# Reading a nanobody interface on the ribosomal protein uL23

## How the starting design sits

The target is the large ribosomal subunit protein uL23 from Bacilli, possibly a single domain of it. The binder is a nanobody, a single antibody domain that reaches its target mainly through three loops, CDR1, CDR2 and CDR3. Structures and binding effects here are all computed; however plausible, they are predictions, not measurements.

Target sequence: MDARDIIKRPVVTEESTSILDDKKYTFEVDTRATKTQVKYAIEEIFDVKVAKVNVMNYKGKLKRMGRYAGYTNKRRKAIVTVTADSKEIQFFEV

Starting nanobody: EVQLVESGGGLVQPGGSLRLSCVGSGRNFDFATMGWYRQAPGQEPEFLARINFFGRTLYADSVKGRFTISRDLAKSTVYLQMDYLKPEDTAVYYCNARLPKRGEEAWGQGTQVTVSS

Predicted starting complex, target first:
Amino acid sequence: MDARDIIKRPVVTEESTSILDDKKYTFEVDTRATKTQVKYAIEEIFDVKVAKVNVMNYKGKLKRMGRYAGYTNKRRKAIVTVTADSKEIQFFEV
Amino acid sequence: EVQLVESGGGLVQPGGSLRLSCVGSGRNFDFATMGWYRQAPGQEPEFLARINFFGRTLYADSVKGRFTISRDLAKSTVYLQMDYLKPEDTAVYYCNARLPKRGEEAWGQGTQVTVSS
Repeated sequence: MDARDIIKRPVVTEESTSILDDKKYTFEVDTRATKTQVKYAIEEIFDVKVAKVNVMNYKGKLKRMGRYAGYTNKRRKAIVTVTADSKEIQFFEV
Repeated sequence: EVQLVESGGGLVQPGGSLRLSCVGSGRNFDFATMGWYRQAPGQEPEFLARINFFGRTLYADSVKGRFTISRDLAKSTVYLQMDYLKPEDTAVYYCNARLPKRGEEAWGQGTQVTVSS
């Protein structure tokens, strides 16, 4: 799976912004992505070293579609902690 | 490889407004830090504004309060809203992309902005 297929978009909220000073960056990722896949994708895309990845799943809402029901809007987020030694930390800053 | 195309330049009267657009394509464009620069004849290029992947912005003091950079990731487009334009804003305006990997940088062809009566 290509790195751009794993890392979908940044998550920019008051909560995610409050942890940026701790070198923690929040992304929406593919719902099937493992911590290891997220780590390597971030390192490949941003040329940084990742110390830790925490993932969270969001189940979405139950919806009816004709005779069937299923959950919609499933999302997976990852909080990626970049090492203090990362030379490319400035890329996440402006 | 990333390609950038600017548009929205033109002639405008002092005090007027223009919105420049920069449409990007290519691998990793959505993760680039995007910026706007300008160059008047006989002058060094001048940094104006930058916006990163997370939406954080930086402005040059010369344009702070008058220019606004914004980004629409879905449209692969970066904008520069320019308000209260002055004759000294006359220049060729360039879109720039700094890709995550070192040394990877792309520039647009430029769009002319002329502020004159």

Residues are numbered sequentially along each chain, not by an antibody scheme.

The starting design sits on a largely greasy surface. From CDR1, Phe31 rests against the target's Arg4, Ile45 and Phe46, while Arg27 forms a salt bridge with Asp2 but also lies close to Arg4, which carries the same charge. CDR2 supplies most of the contacts. Its Phe53 lies against Arg9, Pro10, Phe27 and Phe46, and its Phe54 against Pro10, Tyr25, Phe27 and Phe92. Asn52 hydrogen-bonds to the backbone of Phe92, and Arg50, Asn52, Arg56 and Leu58 all touch Val94. From CDR3, Pro100 covers Ile45, Phe46 and Phe91. This design is the first reference.

## Aromatic side chains in CDR1 and CDR2

The first step combines T33P in CDR1, F53W in CDR2 and R98Q in CDR3. The modelled interaction gets weaker, and the reference stays. In the reference, Thr33 and Arg98 have only slight contact with the target's Phe91, whereas Phe53 is well buried against Arg9, Pro10, Phe27 and Phe46. With all three edits the model gives no reliable placement, so the contacts cannot show which edit is responsible.

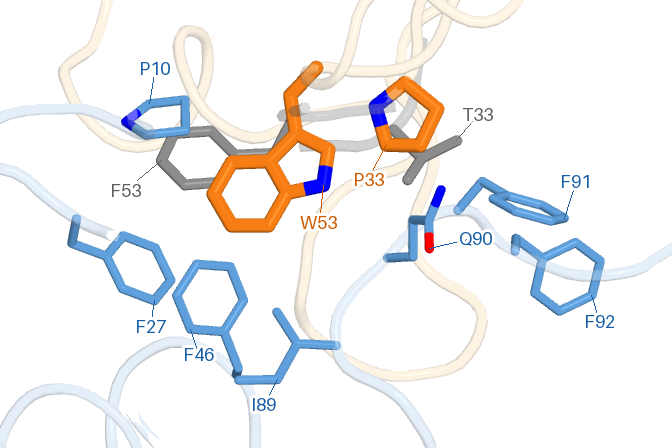
Close-up of F53W and T33P, with the old side chains gray, the new ones orange and the target's residues, including Pro10, Phe27, Phe46 and Phe91, blue. Dashes in these pictures mark polar contacts in a single prediction; the description keeps to bonds found in a majority of the models.

The next step is a single CDR2 edit, F54L. Predicted affinity rises by a large margin, and the edited design becomes the reference. Phe54 lies against the target's Pro10, Tyr25, Phe27 and Phe92; Leu54 keeps Tyr25 and Phe92 and adds Leu20. Nearby, Phe31 gives up Ile45 but gains Arg9, Pro10 and Phe27, and Arg27 loses its salt bridge with Asp2. A likely reason is that leucine stays greasy but takes less room than phenylalanine, letting its neighbours resettle.

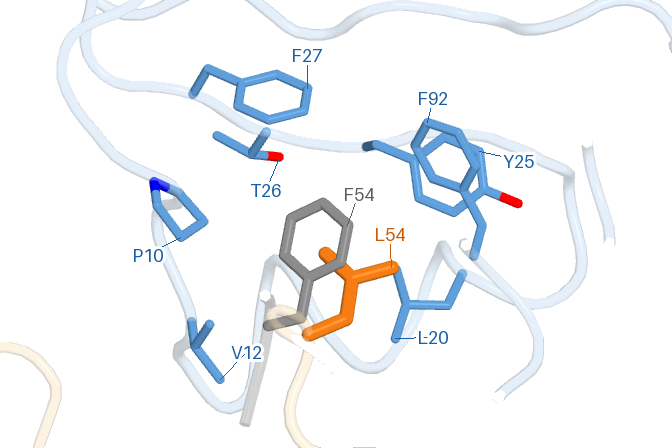
Close-up of F54L beside the target's Pro10, Leu20, Tyr25, Phe27 and Phe92.

At CDR1, R27Y is made alone. It is expected to be a much weaker binder, so the reference is unchanged. Arg27 now hydrogen-bonds to the backbone of the target's Arg4; with tyrosine there, the model finds no dependable pose. Losing that bond may matter, but the contacts do not settle the cause.

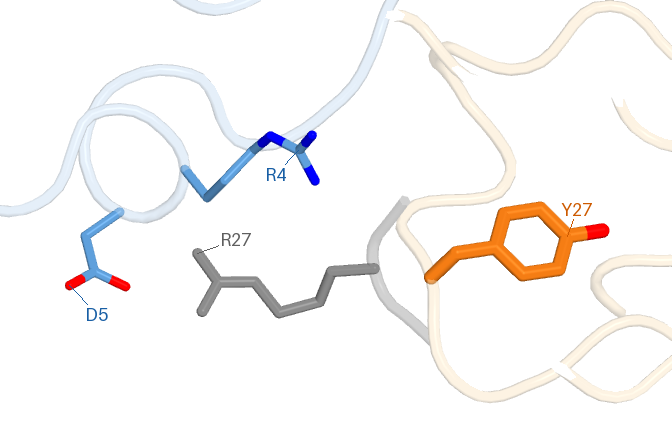
Close-up of R27Y, with the variant laid onto the earlier design's pose, beside the target's Arg4 and Asp5.

Another step joins F31A in CDR1 with F53M and R56N in CDR2. The predicted effect is strongly negative, and the edits are dropped. Phe31 spans the target's Ile7, Arg9, Pro10, Phe27 and Phe46; Phe53 covers Pro10, Phe27, Phe46, Phe91 and Phe92; Arg56 touches Leu20 and forms salt bridges with Asp21 and Glu93. The edited design has no trustworthy pose. Alanine removes most of a large greasy side chain and asparagine removes a positive charge, but the step cannot separate these losses from the effect of methionine.

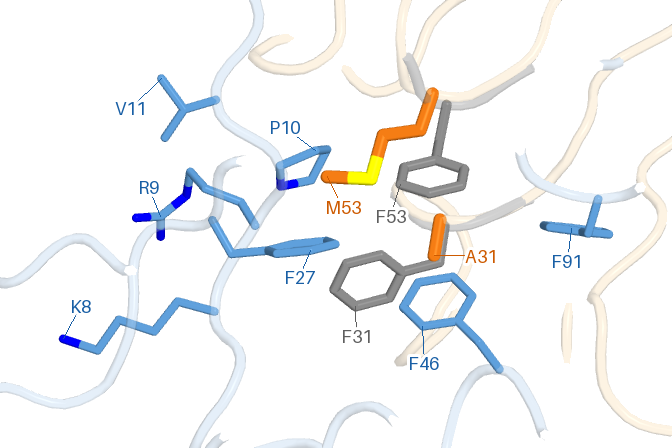
Close-up of F53M and F31A, with the variant laid onto the earlier design's pose, beside the target's Pro10, Phe27, Phe46 and Phe91.

## The charged edge of CDR2 and the tip of CDR1

R56Y changes the same CDR2 arginine by itself. It is expected to reduce affinity, and the reference holds. Arg56's salt bridges with the target's Asp21 and Glu93 disappear, as does its contact with Leu20; Tyr56 lies against Phe92 instead. Arg27 regains its salt bridge with Asp2, and Phe31 regains Ile45, yet these gains do not rescue the prediction. The probable cost is the positive charge, which tyrosine cannot replace beside two acidic residues.

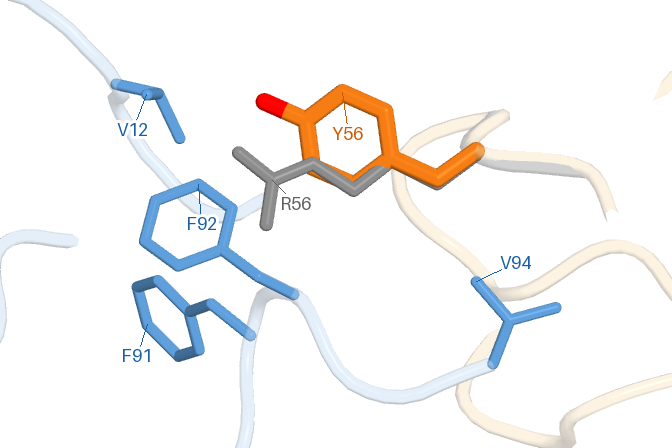
Close-up of R56Y, with the old binder laid onto the new pose, beside the target's Val12, Phe91, Phe92 and Val94.

The following step brings together R27Y and N28Y in CDR1 and F53M in CDR2. The modelled interaction gets stronger, and this triple edit becomes the reference. The whole pose shifts. Tyr27 has only slight contact with the target's Arg4, where Arg27 had a backbone hydrogen bond. Asn28 had a hydrogen bond to Arg4; Tyr28 instead lies against Ala3, Arg4, Glu44 and Ile45 and hydrogen-bonds to Glu44. Met53 keeps Pro10, Phe46 and Phe91 but gives up Phe27 and Phe92. Elsewhere, Arg50 gains a hydrogen bond to the backbone of Val94. Tyr28 makes the broadest new contact, though this step alone cannot assign it the credit.

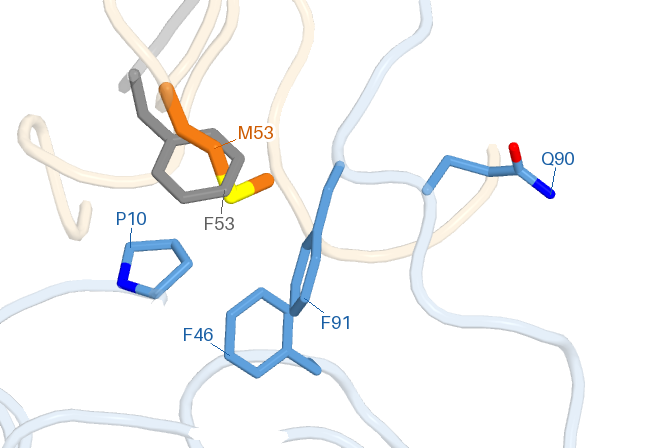
Close-up of F53M, with the old binder laid onto the new pose, beside the target's Pro10, Phe46, Gln90 and Phe91.

F31Y adds a single hydroxyl group to the CDR1 phenylalanine. Predicted affinity falls, so Phe31 remains in the reference. Both side chains lie against the target's Ile7, Ile45 and Phe46, and Tyr31 even gains a hydrogen bond to the backbone of Ile7. The contacts therefore do not explain the drop; a cost for placing a polar group in greasy surroundings is one possibility.

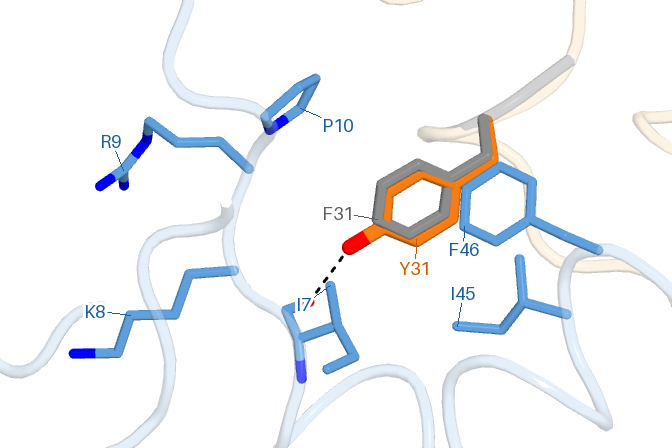
Close-up of F31Y beside the target's Ile7, Pro10, Ile45 and Phe46.

## CDR2 along the target's final strand and tail

R50Y lies at the start of CDR2. It is expected to be a far weaker binder, and the reference keeps its arginine. Arg50 both touches the target's Val94 and hydrogen-bonds to its backbone; Tyr50 retains only the touch. The lost hydrogen bond is the likeliest reason.

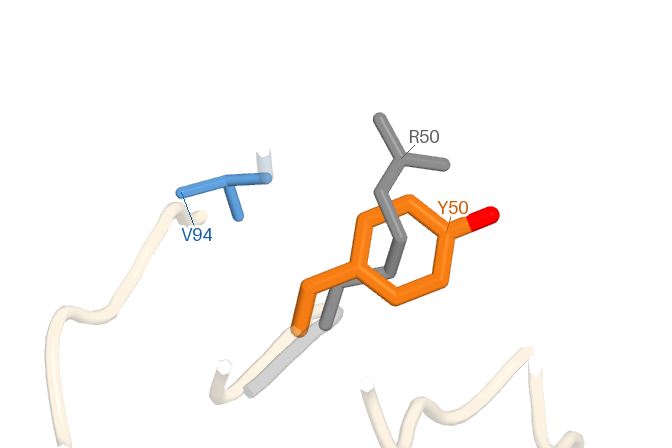
Close-up of R50Y beside the target's Val94.

N52K and M53S in CDR2 are then combined with R102D in CDR3. The predicted effect is strongly negative, and none of the three is carried forward. Asn52 hydrogen-bonds to the backbone of the target's Phe91, Phe92 and Glu93 and touches Val94. Met53 lies against Pro10, Phe46 and Phe91, while Arg102 only grazes Lys87. No reliable pose remains, and the loss cannot be assigned to any one edit.

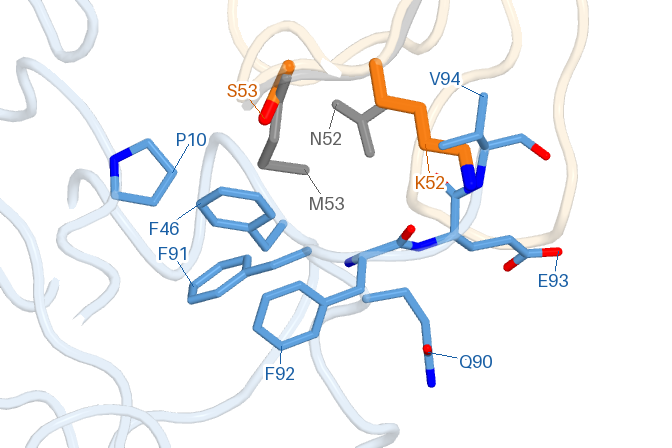
Close-up of N52K and M53S, with the variant laid onto the earlier design's pose, beside the target's Pro10, Phe46, Phe91, Glu93 and Val94.

M53W tests position 53 alone. The modelled interaction gets much weaker, and Met53 stays. Trp53 actually touches more of the target: it keeps Pro10, Phe46 and Phe91, adds Phe27 and Ile89, and hydrogen-bonds to the backbone of Gln90. The contact list does not account for the result, though tryptophan's bulk may carry a cost that such a list misses.

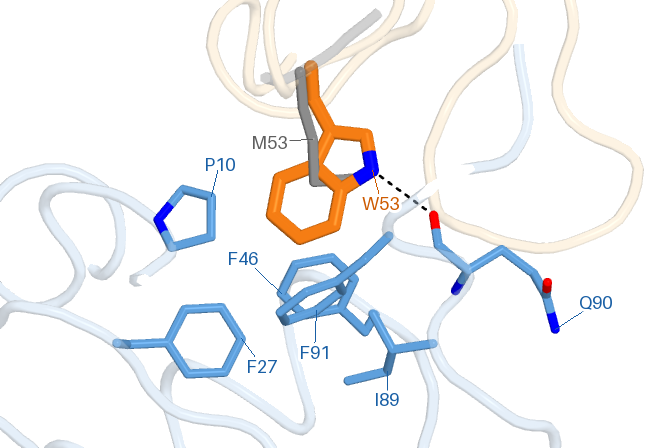
Close-up of M53W beside the target's Pro10, Phe27, Phe46, Gln90 and Phe91.

## Around Arg4 and Glu44, and CDR2 position 54

Y28V is a CDR1 edit. Predicted affinity falls steeply, leaving the reference as it was. Tyr28 reaches the target's Ala3, Arg4, Glu44 and Ile45 and hydrogen-bonds to Glu44, whereas Val28 touches only Arg4 and Ile45. Lys101 picks up Glu44 and Phe31 picks up Phe27, without making up the difference. Valine is smaller and cannot form a side-chain hydrogen bond, which probably explains the loss.

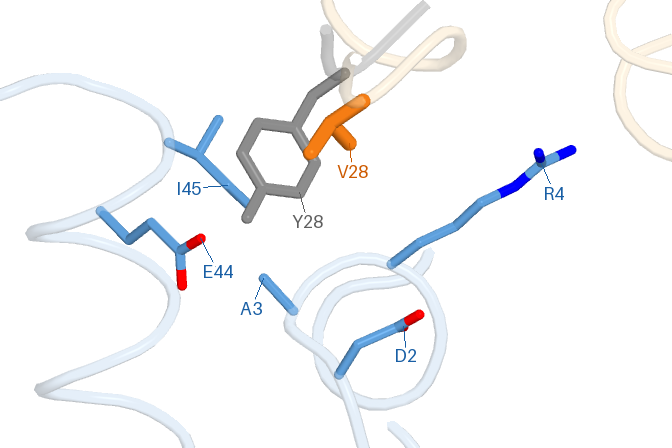
Close-up of Y28V beside the target's Ala3, Arg4, Glu44 and Ile45.

L54P returns to CDR2. It is expected to reduce affinity, and Leu54 is retained. Leu54 lies against the target's Pro10, Val12, Phe91 and Phe92; Pro54 keeps the first three and loses Phe92. The smaller greasy contact is a plausible cause.

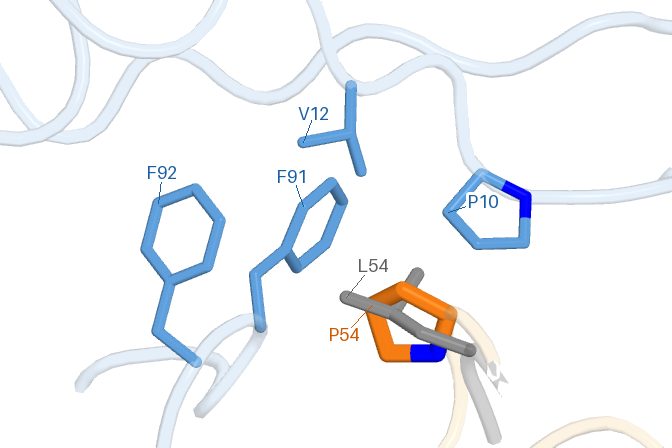
Close-up of L54P beside the target's Pro10, Val12, Phe91 and Phe92.

Y28N restores the asparagine of the starting design at position 28. The predicted effect is strongly negative, so the edit is not kept. Asn28 touches only the target's Arg4, losing Ala3, Ile45 and both contacts with Glu44. Its small, polar side chain probably covers too little of the surface. Because this edit changes one residue, it supports a real role for Tyr28 in the reference pose.

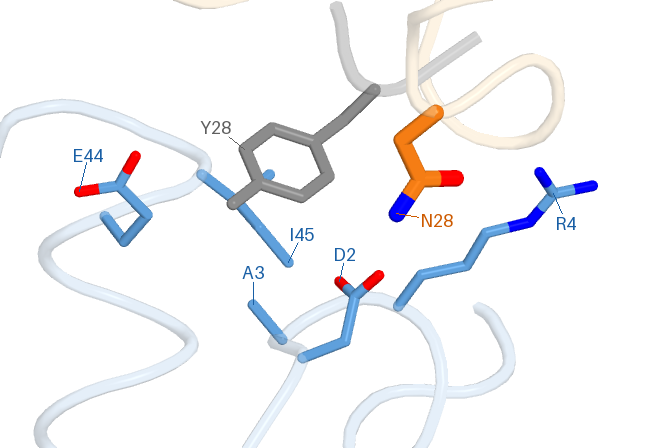
Close-up of Y28N beside the target's Ala3, Arg4, Glu44 and Ile45.

Y28D puts a negative charge at the same place. It is expected to be a much weaker binder, and the reference again keeps tyrosine. The model loses its reliable pose along with Tyr28's contacts. Repulsion from the target's Glu44 may contribute.

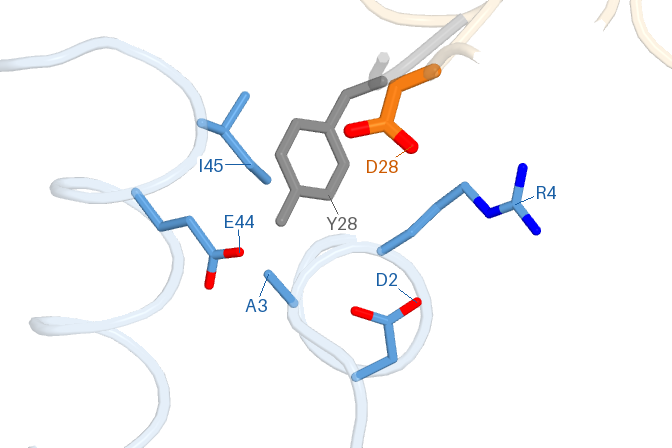
Close-up of Y28D beside the target's Asp2, Arg4, Glu44 and Ile45.

## Contacts with Glu93 and Val94

N52S shortens a polar CDR2 side chain. The modelled interaction gets far weaker, and Asn52 remains. Asn52's hydrogen bonds to the backbone of the target's Phe91, Phe92 and Glu93 all vanish, leaving Ser52 with only Val94. The shorter serine probably cannot maintain that bonding.

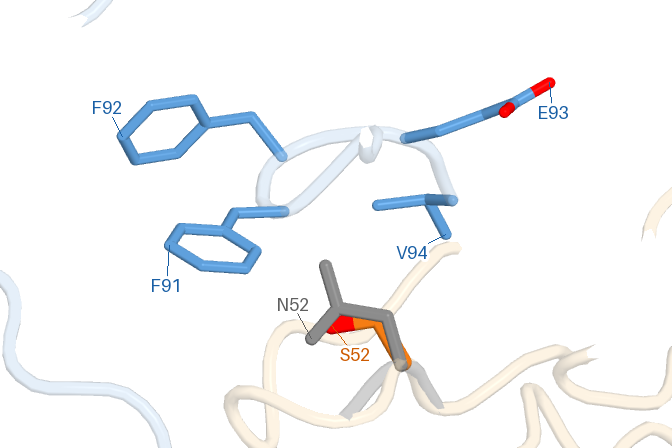
Close-up of N52S beside the target's Phe91, Phe92, Glu93 and Val94.

T33I replaces a small polar CDR1 residue with a larger greasy one. It is expected to enhance affinity, and the edited design becomes the reference. Thr33 only grazes the target's Glu93, while Ile33 rests firmly against it. The larger side chain probably covers that residue better.

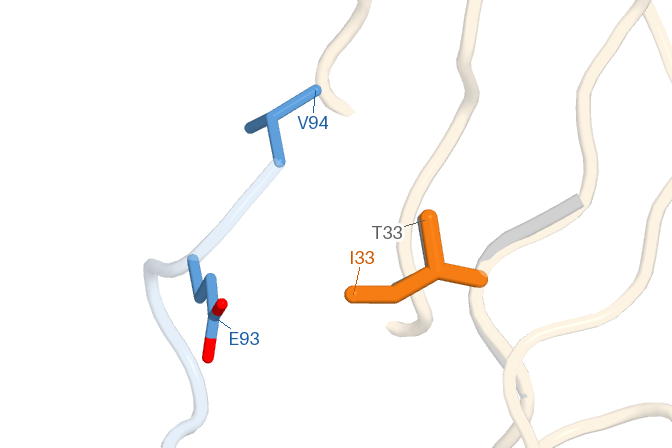
Close-up of T33I beside the target's Glu93 and Val94.

F31L and I33H in CDR1 are joined with M53L in CDR2. Predicted affinity falls sharply, and the reference is unchanged. Phe31 covers the target's Ile7, Ile45 and Phe46, Ile33 covers Glu93, and Met53 covers Pro10, Phe46 and Phe91. With all three replaced, no dependable pose emerges, and the contacts cannot divide the blame.

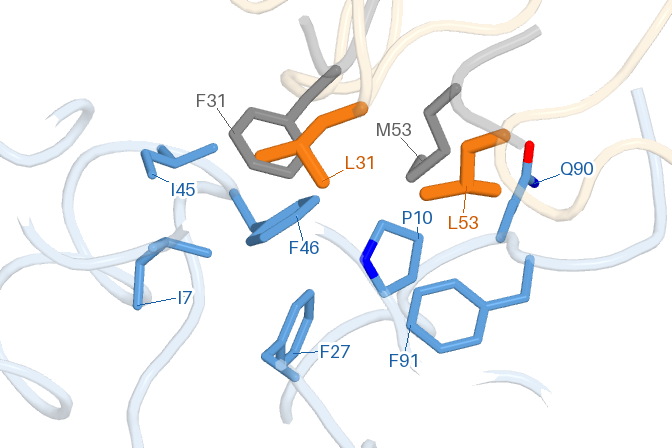
Close-up of F31L and M53L beside the target's Ile7, Pro10, Ile45, Phe46 and Phe91.

The overall best is therefore the design that gained T33I. It differs from the start by R27Y, N28Y, T33I, F53M and F54L, and is predicted to be a far stronger binder.

Final nanobody: EVQLVESGGGLVQPGGSLRLSCVGSGYYFDFAIMGWYRQAPGQEPEFLARINMLGRTLYADSVKGRFTISRDLAKSTVYLQMDYLKPEDTAVYYCNARLPKRGEEAWGQGTQVTVSS

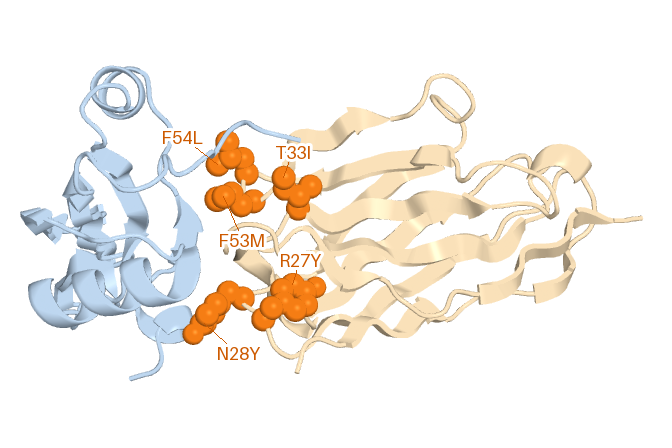
The whole final complex, with the target pale blue, the binder pale orange and the side chains that differ from the start shown as orange spheres.

## What this target wants from a binder

The predictions favor greasy side chains of the right size over the target's Pro10, Ile45, Phe46, Phe91 and Phe92, framed by polar groups that hydrogen-bond to the backbone of its last few residues.

In CDR1, position 28 favors tyrosine, which combines a broad aromatic surface with a hydrogen bond to Glu44; valine, asparagine and aspartate all fare far worse. Position 31 favors phenylalanine over tyrosine, while alanine and leucine failed only in combinations. Isoleucine is preferred to threonine at 33. Position 27 remains unclear: tyrosine fails alone in an earlier pose but is accepted alongside N28Y and F53M.

In CDR2, Arg50 and Asn52 are best kept for their backbone hydrogen bonds. Position 53 favors methionine over tryptophan in the final pose, but methionine's own benefit was never isolated. Position 54 favors leucine over both phenylalanine and proline. Arginine beats tyrosine at 56, although that comparison predates the shift in pose, and Arg56 now touches only Phe92.

What to avoid is extra bulk at 53, a small or acidic residue at 28, and the loss of hydrogen-bonding side chains at 50 and 52. More contacts alone are a poor guide, as M53W and F31Y show. In CDR3, Pro100 covers Ile45 and Phe46 but was never varied, so its importance is untested.